# Minibinder mutants against Listeria cytochrome P-450:NADPH-P-450 reductase

Target sequence (possibly one domain of the protein): MLDWKGVVLREEALRRAMLASDVSSLDRLLADDFVFVDHFGRKVTKQDDLEAHRQKVFQLHQLDIVAQDKRVVGGNVVTVSEVVLAGVADGESFTDRLVYTRIWRKDAENGWQVTSGQCTRIQ

Starting binder sequence: QEEEDDDDEDFIEALRYMLQEFFRHFRRILAEAKGDPDAIRVILRYYYRKFQNFISLAFDFFFPPPQ

Predicted starting complex, target first:
């Protein structure tokens, strides 16, 4: 039986962890083989992501999911989330509207984790 | 059984947190509009979509699709 409920909870946990730059939670939510493609087309590994949060390369003060679709694909769950985010990077305020695509895989030990994702800027 | 009960409690707490955040932001940004009807229209559309998403999340949580 697919544990769809877990993904709903894990998506909210991820949102909060990103807002708080909560590296401990991000470490549990991201698979060790996690890879992400940002809206500039750059490849980001798990360690890159954790280090960016650890060093506070940016700080988010808003991360709103305004729409989210979910699909079961081969025992995994794919989420597509439209988000509005705002924060500060290098002393400069920013606001973006992005669509995140994430693939969630259930790990026997750690539960649902993100294995890969990307985001695209929308206007 | 134990896992399912814990998940339901976790969702209720998550929903409570999201609703508190929602109303705090909505109240603040609506006040910042200072009665401008064009700004109010944009704000209402935005927060209506967010609220619809909360309902959708609850449906997904309690009525997940079959595998």

Every structure and binding outcome here is a computed prediction, and nothing has been measured.

## p.Lys50Leu

With p.Lys50Leu, predicted binding comes out stronger than for the starting sequence. Lys50, in the binder's second helix, forms a salt bridge with Asp64 on a target strand. Leucine gives up the bridge but still packs against Asp64 and also reaches target Val66, while binder Asp60 stops packing on target Trp4. Nonpolar contact with the valine is probably worth more here than the lysine's ion pair. This mutant becomes the parent sequence.

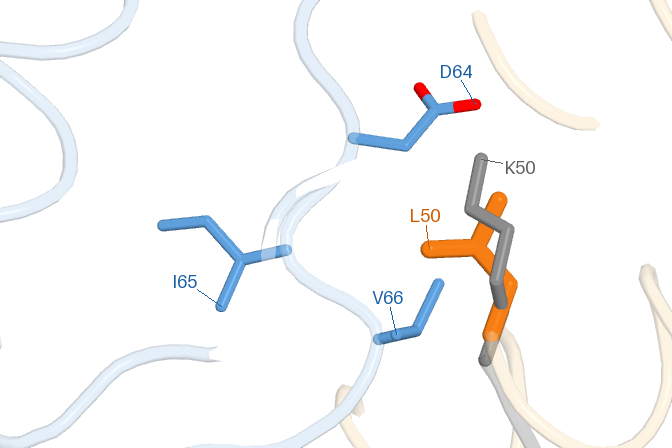
Close-up of p.Lys50Leu, with the old side chain in gray, the new one in orange and target Asp64, Ile65 and Val66 in blue. Here and below, any dashes link polar atoms that lie close in one sampled model; the text goes by what most predictions agree on, which may be fewer bonds.

## p.Met18Arg + p.Pro66Gly

With p.Met18Arg + p.Pro66Gly, the modelled association with the target seems to deteriorate. Met18, in the binder's first helix, rests on target Glu12. Arginine adds a salt bridge to Glu12 but also presses against target Arg15, whose like charge may cancel the benefit. Binder loop position 66 has no lasting contact as either residue. Elsewhere, binder Leu57 meets target Val8, and binder Asn53 loses its hydrogen bond to the target's Gln68 backbone. Neither mutation is kept.

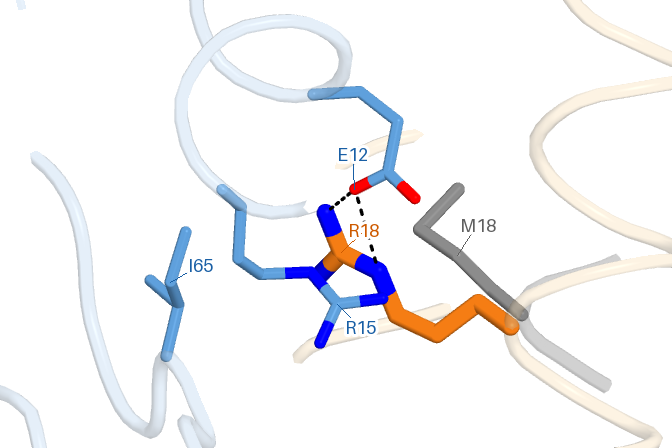
Close-up of p.Met18Arg with target Glu12, Arg15 and Ile65.

## p.Leu50Val + p.Asn53Leu

The pair p.Leu50Val + p.Asn53Leu appears highly detrimental to predicted binding, and the mutant cannot be placed reliably on the target. In the parent sequence, Asn53 hydrogen-bonds to the backbone of target Ile65 and Gln68, which a leucine side chain cannot do. Valine at binder position 50 is shorter than leucine and less suited to a helix, so it may fall short of target Val66. Either mutation could be responsible, and both are dropped.

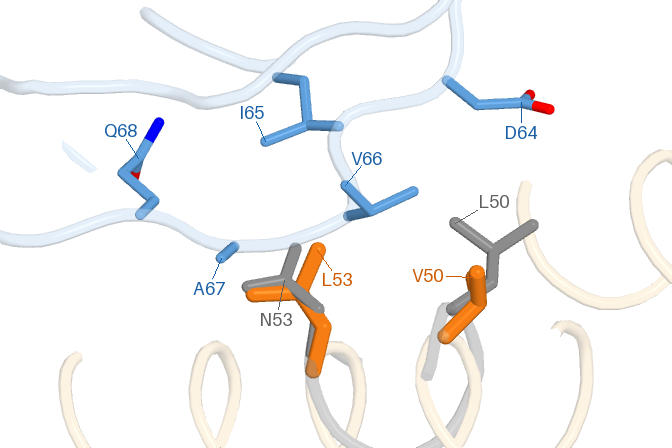
Close-up of p.Leu50Val + p.Asn53Leu, overlaid on the parent's pose, with target Asp64 through Gln68.

## p.Arg49Lys + p.Leu50Tyr

In the model, p.Arg49Lys + p.Leu50Tyr renders the binder far less sticky toward the target, leaving its position uncertain. Binder Arg49 packs on target Val66 and forms a salt bridge with target Glu82, close to target Arg97. Lysine keeps the charge but has less reach and no flat guanidinium group, while tyrosine may be too bulky for the place Leu50 occupies. These effects cannot be separated, and the parent sequence stands.

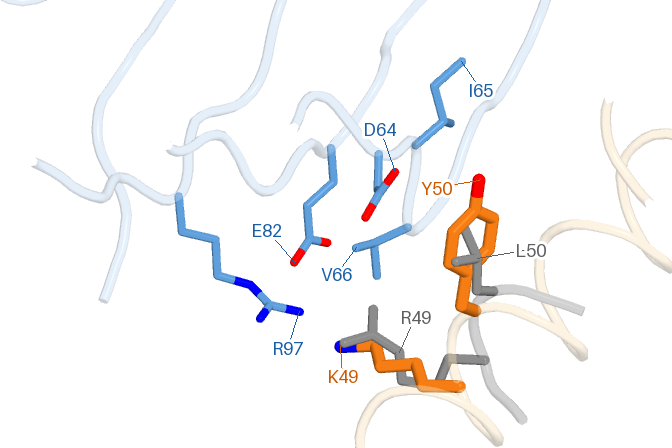
Close-up of p.Arg49Lys + p.Leu50Tyr with target Asp64, Val66, Glu82 and Arg97.

## p.Ala14Leu + p.Phe61Asn

With p.Ala14Leu + p.Phe61Asn, computed binding comes out much weaker than for the parent sequence, and no dependable arrangement emerges. Phe61, in the binder's second helix, covers Lys5, Val8 and Leu9 on a target helix, a largely nonpolar patch that small, polar asparagine would cover poorly. Binder Ala14 only grazes target Glu12 and Arg16, but leucine could crowd them. Both explanations are plausible, and neither mutation is retained.

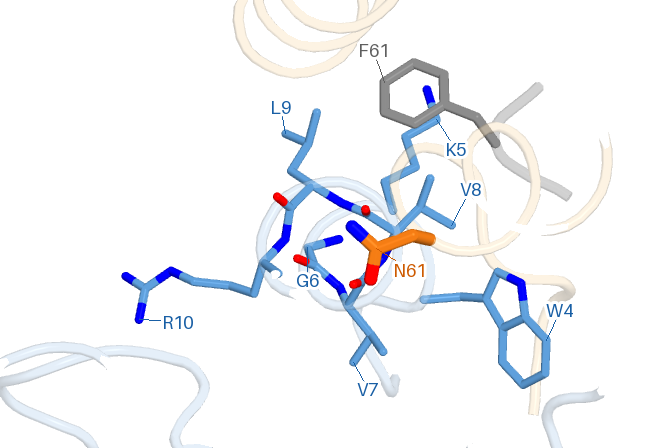
Close-up of p.Phe61Asn, overlaid on the parent's pose, with target Trp4 through Arg10.

## p.Asn53Leu + p.Asp60Ile

With p.Asn53Leu + p.Asp60Ile, the predicted association seems to deteriorate sharply, with no trustworthy docked structure. In the parent sequence, Asp60 makes a salt bridge with target Lys70 and hydrogen-bonds through its backbone to target Trp4. Isoleucine removes the charge, and Leu53 again removes the polar group facing the target strand. Leu53 is common to two heavy losses, which makes it suspect without isolating it. The mutant is set aside.

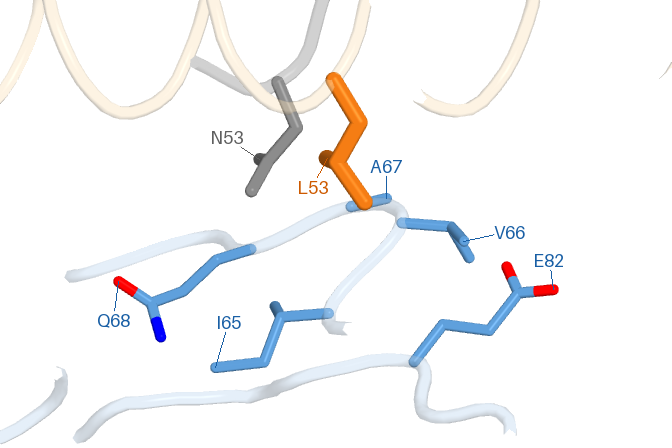
Close-up of p.Asn53Leu, overlaid on the parent's pose, with target Ile65 through Gln68 and Glu82.

## p.His25Arg + p.Pro66Gly

The pair p.His25Arg + p.Pro66Gly appears beneficial to predicted binding. His25, in the binder's first helix, has no persistent contact, whereas the longer, positive arginine forms a salt bridge with target Asp64, the former partner of binder Lys50. Binder Asn53 gains packing on target Ile65, and binder Asp60 on target Trp4. Gly66 stays clear of the target, so the bridge is the likelier cause, although a more flexible tail could contribute. Both mutations enter the parent sequence.

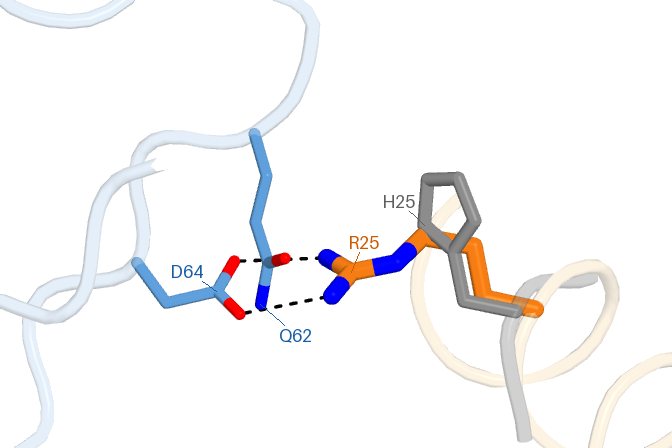
Close-up of p.His25Arg with target Gln62 and Asp64.

## p.Asn53Val + p.Phe61Glu

As modelled, p.Asn53Val + p.Phe61Glu makes the binder much less sticky, with no well-defined placement. Valine cannot reproduce the hydrogen bond from binder Asn53 to the target's Ile65 backbone. Glutamate replaces the ring of binder Phe61 with a charge, which would be costly to bury against target Val8 and Leu9, even with target Lys5 nearby. The share of each mutation is unknown, and neither is carried forward.

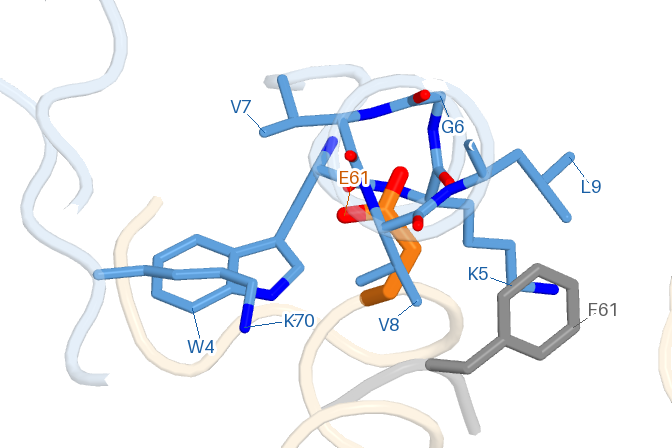
Close-up of p.Phe61Glu, overlaid on the parent's pose, with target Trp4 through Leu9 and Lys70.

## p.Asn53Tyr + p.Asp60Trp

With p.Asn53Tyr + p.Asp60Trp, predicted binding comes out about equal to that of the parent sequence. Binder Tyr53 lacks the hydrogen bond to target Ile65 but lies along the strand from Ile65 to Gln68, so that bond is apparently replaceable. Binder Trp60 packs on target Lys70, giving up the salt bridge and the contacts with target Trp4. Binder Glu21 also loses its bridge to target Arg15. Gains and losses may cancel, and the parent sequence is unchanged.

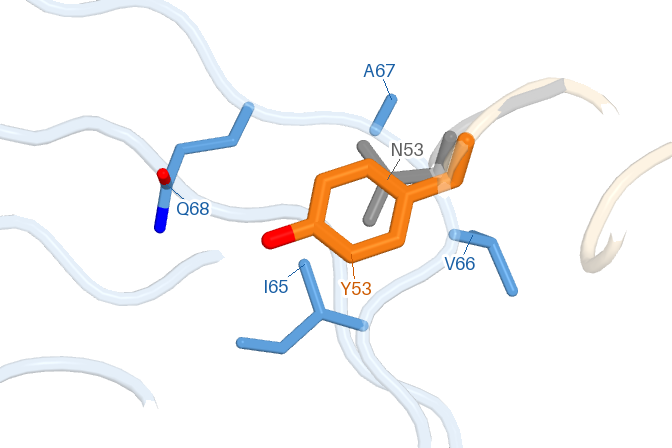
Close-up of p.Asn53Tyr with target Ile65, Val66, Ala67 and Gln68.

## p.Tyr17Trp + p.Phe61Ile

With p.Tyr17Trp + p.Phe61Ile, the computed association seems to deteriorate greatly. Binder Trp17 packs on target Arg16 as the tyrosine does, but binder Ile61 keeps only target Val8, losing Lys5 and Leu9. Binder Asp7 and Asp10 also leave target Leu9, binder Asn53 stops packing on target Ile65, and binder Glu21 nears the like-charged target Glu12. This suggests that position 61 needs breadth as well as hydrophobicity, though the larger Trp17 could also shift the helix. Both mutations are discarded.

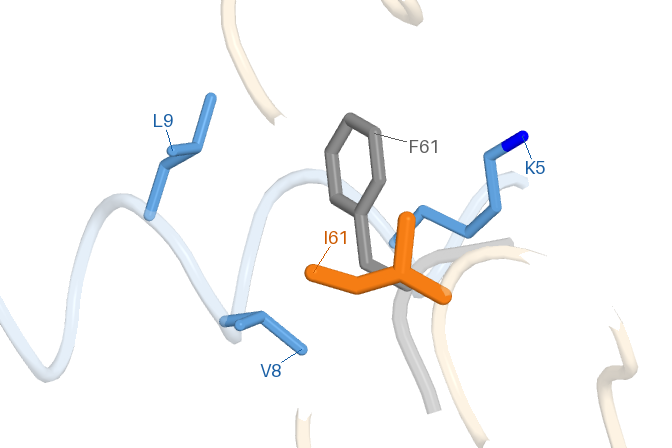
Close-up of p.Phe61Ile with target Lys5, Val8 and Leu9.

## p.Glu4Gln

The mutation p.Glu4Gln appears inconsequential for predicted binding. Glu4, near the binder's N terminus, only brushes target Lys5 in this parent sequence, and glutamine does the same. The charge probably adds little across so loose a contact. Glu4 stays.

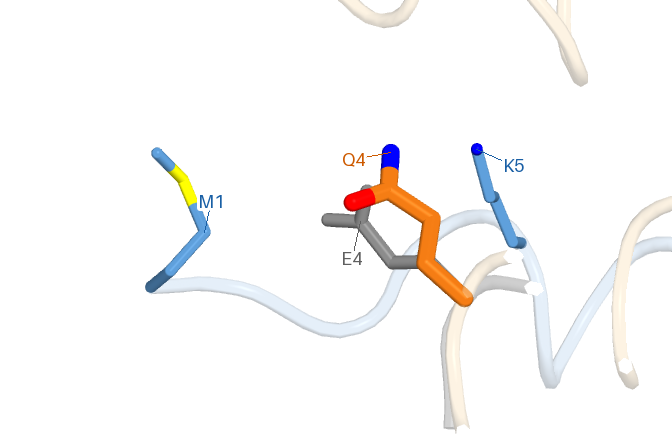
Close-up of p.Glu4Gln with target Met1 and Lys5.

## p.Asp7Gln

In the prediction, p.Asp7Gln renders the binder stickier toward the target. Asp7, in the binder's first helix, packs on target Leu9 but sits close to the like-charged Asp3 in a target loop. Neutral glutamine keeps the packing and hydrogen-bonds to Asp3. Turning repulsion into attraction likely explains the gain, which comes even though binder Glu21 loses its bridge to target Arg15 and binder Asp60 its packing on target Trp4. Gln7 joins the parent sequence.

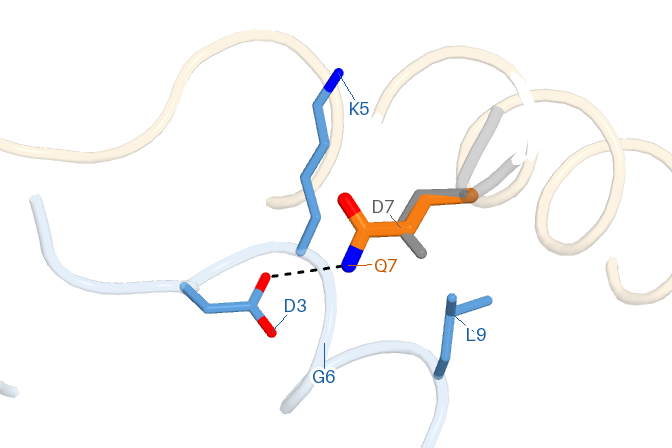
Close-up of p.Asp7Gln with target Asp3, Lys5, Gly6 and Leu9.

## p.Phe22Ser + p.Gln67Asn

With p.Phe22Ser + p.Gln67Asn, modelled binding comes out level with the parent sequence. Binder position 22 has no lasting target contact before or after, and the terminal Asn67 merely skims target Met1. Changes elsewhere are mixed. Binder Glu21 regains its bridge to target Arg15 but approaches the like-charged target Asp64, binder Arg25 packs on target Gln62, and binder Asn53 stops packing on target Ile65. Neither mutation is adopted.

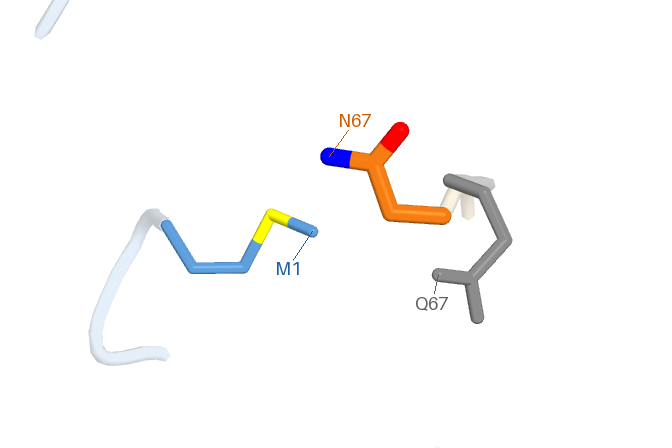
Close-up of p.Gln67Asn with target Met1.

## p.Tyr48Leu + p.Asn53Tyr

With p.Tyr48Leu + p.Asn53Tyr, the predicted association seems to improve. Binder Tyr53 again trades the hydrogen bond to target Ile65 for wider packing, adding target Ala67 and Gln68 to Ile65 and Val66, and this time binder Asp60 is preserved. The broad ring plausibly suits this stretch of strand. Binder position 48 does not engage the target as either residue, but could act through the binder's fold, so tyrosine cannot take sole credit. Both mutations pass into the parent sequence.

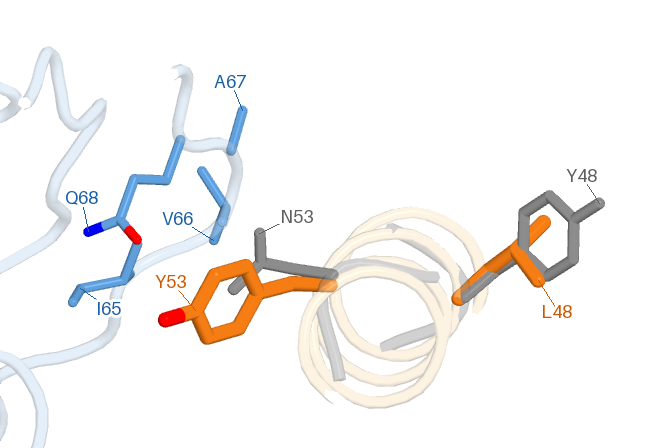
Close-up of p.Tyr48Leu + p.Asn53Tyr with target Ile65, Val66, Ala67 and Gln68.

## p.Pro64Val

The mutation p.Pro64Val appears detrimental to computed binding. Pro64 and Pro65, in the binder's C-terminal loop, both pack on target Trp4. Val64 still touches the tryptophan, but Pro65 no longer does. Proline's rigid backbone probably holds its neighbor against the indole ring, so the cost shows up next door. Pro64 is retained.

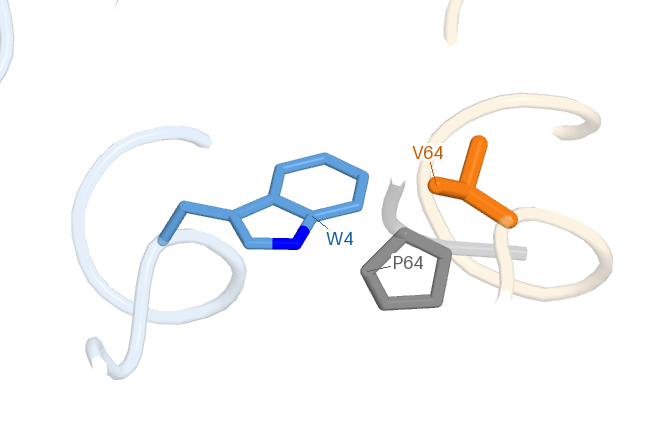
Close-up of p.Pro64Val with target Trp4.

## p.Glu4Val + p.Tyr46Trp

As computed, p.Glu4Val + p.Tyr46Trp leaves the binder less sticky toward the target. Tyr46, in the binder's second helix, hydrogen-bonds to target Gln62 and Asp64 and packs on Asp64, Val66 and Val84. Tryptophan keeps only the valine contacts. Binder Glu4, which in this parent forms a salt bridge with target Lys5, becomes a valine that hardly reaches it. Since removing that charge was neutral earlier, the missing tyrosine hydroxyl is the likelier cause. The mutant is not kept.

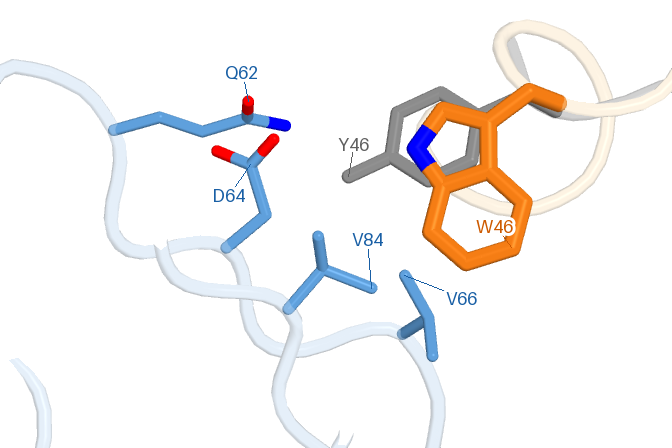
Close-up of p.Tyr46Trp with target Gln62, Asp64, Val66 and Val84.

## p.Asp60Glu

With p.Asp60Glu, predicted binding comes out about the same as for the parent sequence. Either acid at binder position 60 packs on target Lys70 and forms a salt bridge with it. The flexible lysine presumably accommodates the extra methylene group. Asp60 remains.

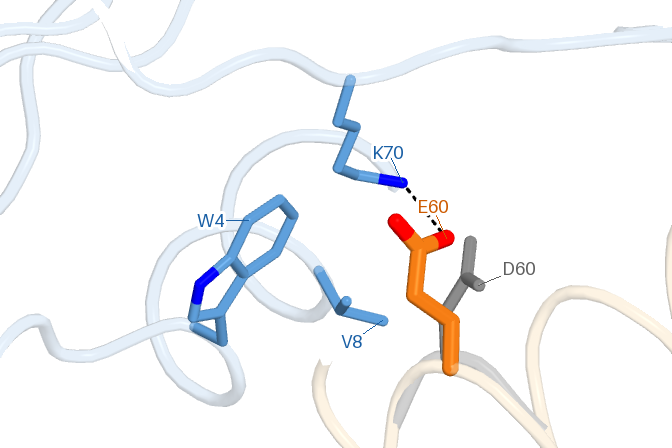
Close-up of p.Asp60Glu with target Trp4, Val8 and Lys70.

## p.Met18Arg

With p.Met18Arg alone, the modelled association seems to deteriorate. Binder Arg18 keeps methionine's packing on target Glu12 and again lies against target Arg15, now without a salt bridge to Glu12. Both mutants carrying Arg18 fare worse, with or without that bridge, which points to repulsion from Arg15. Met18 stays.

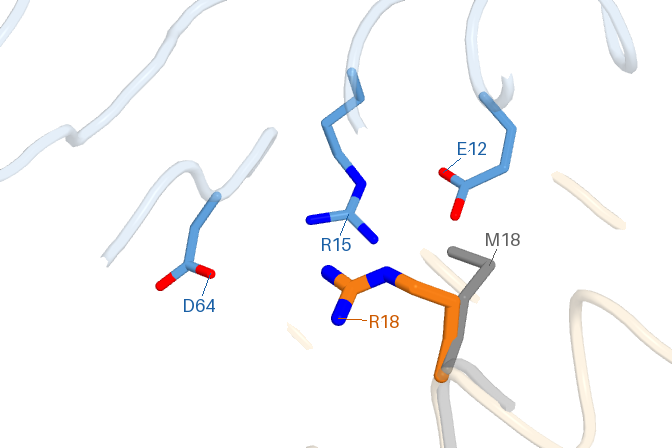
Close-up of p.Met18Arg with target Glu12, Arg15 and Asp64.

## What the predictions favor

The best design carries p.Asp7Gln + p.His25Arg + p.Tyr48Leu + p.Lys50Leu + p.Asn53Tyr + p.Pro66Gly. Its interface is modelled with confidence, and it is predicted to bind far better than the starting sequence.

Final binder sequence: QEEEDDQDEDFIEALRYMLQEFFRRFRRILAEAKGDPDAIRVILRYYLRLFQYFISLAFDFFFPPGQ

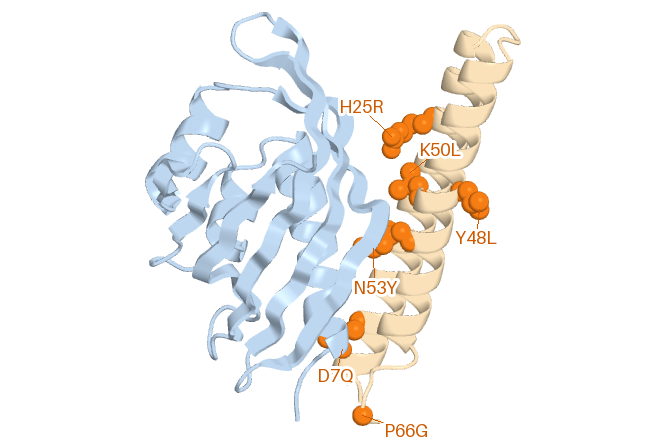
The whole final complex, with the target in pale blue, the binder in pale orange and side chains that differ from the start as orange spheres.

Along the target strand around Val66, the predictions favor nonpolar packing with well-placed polar partners. The binder supplies leucine at position 50, tyrosine at 53, and a tyrosine at 46 that hydrogen-bonds to target Gln62 and Asp64. Binder Arg25 and Arg49 pair with target Asp64 and Glu82, and either acid at binder position 60 serves target Lys70. Of these choices, only Leu50 shows a predicted gain in isolation.

On the target's N-terminal helix, the predictions favor a broad aromatic side chain at binder position 61, covering target Val8 and Leu9 alongside binder Phe11. They also favor proline at binder position 64 against target Trp4, and a neutral hydrogen-bonding residue at binder position 7 facing target Asp3.

The clearest things to avoid are like charges, namely an acid at binder position 7 or arginine at 18, and a loosened loop at 64. Replacing binder Phe61, putting valine or tyrosine at 50, or putting leucine or valine at 53 accompanies large predicted losses, though always together with another mutation.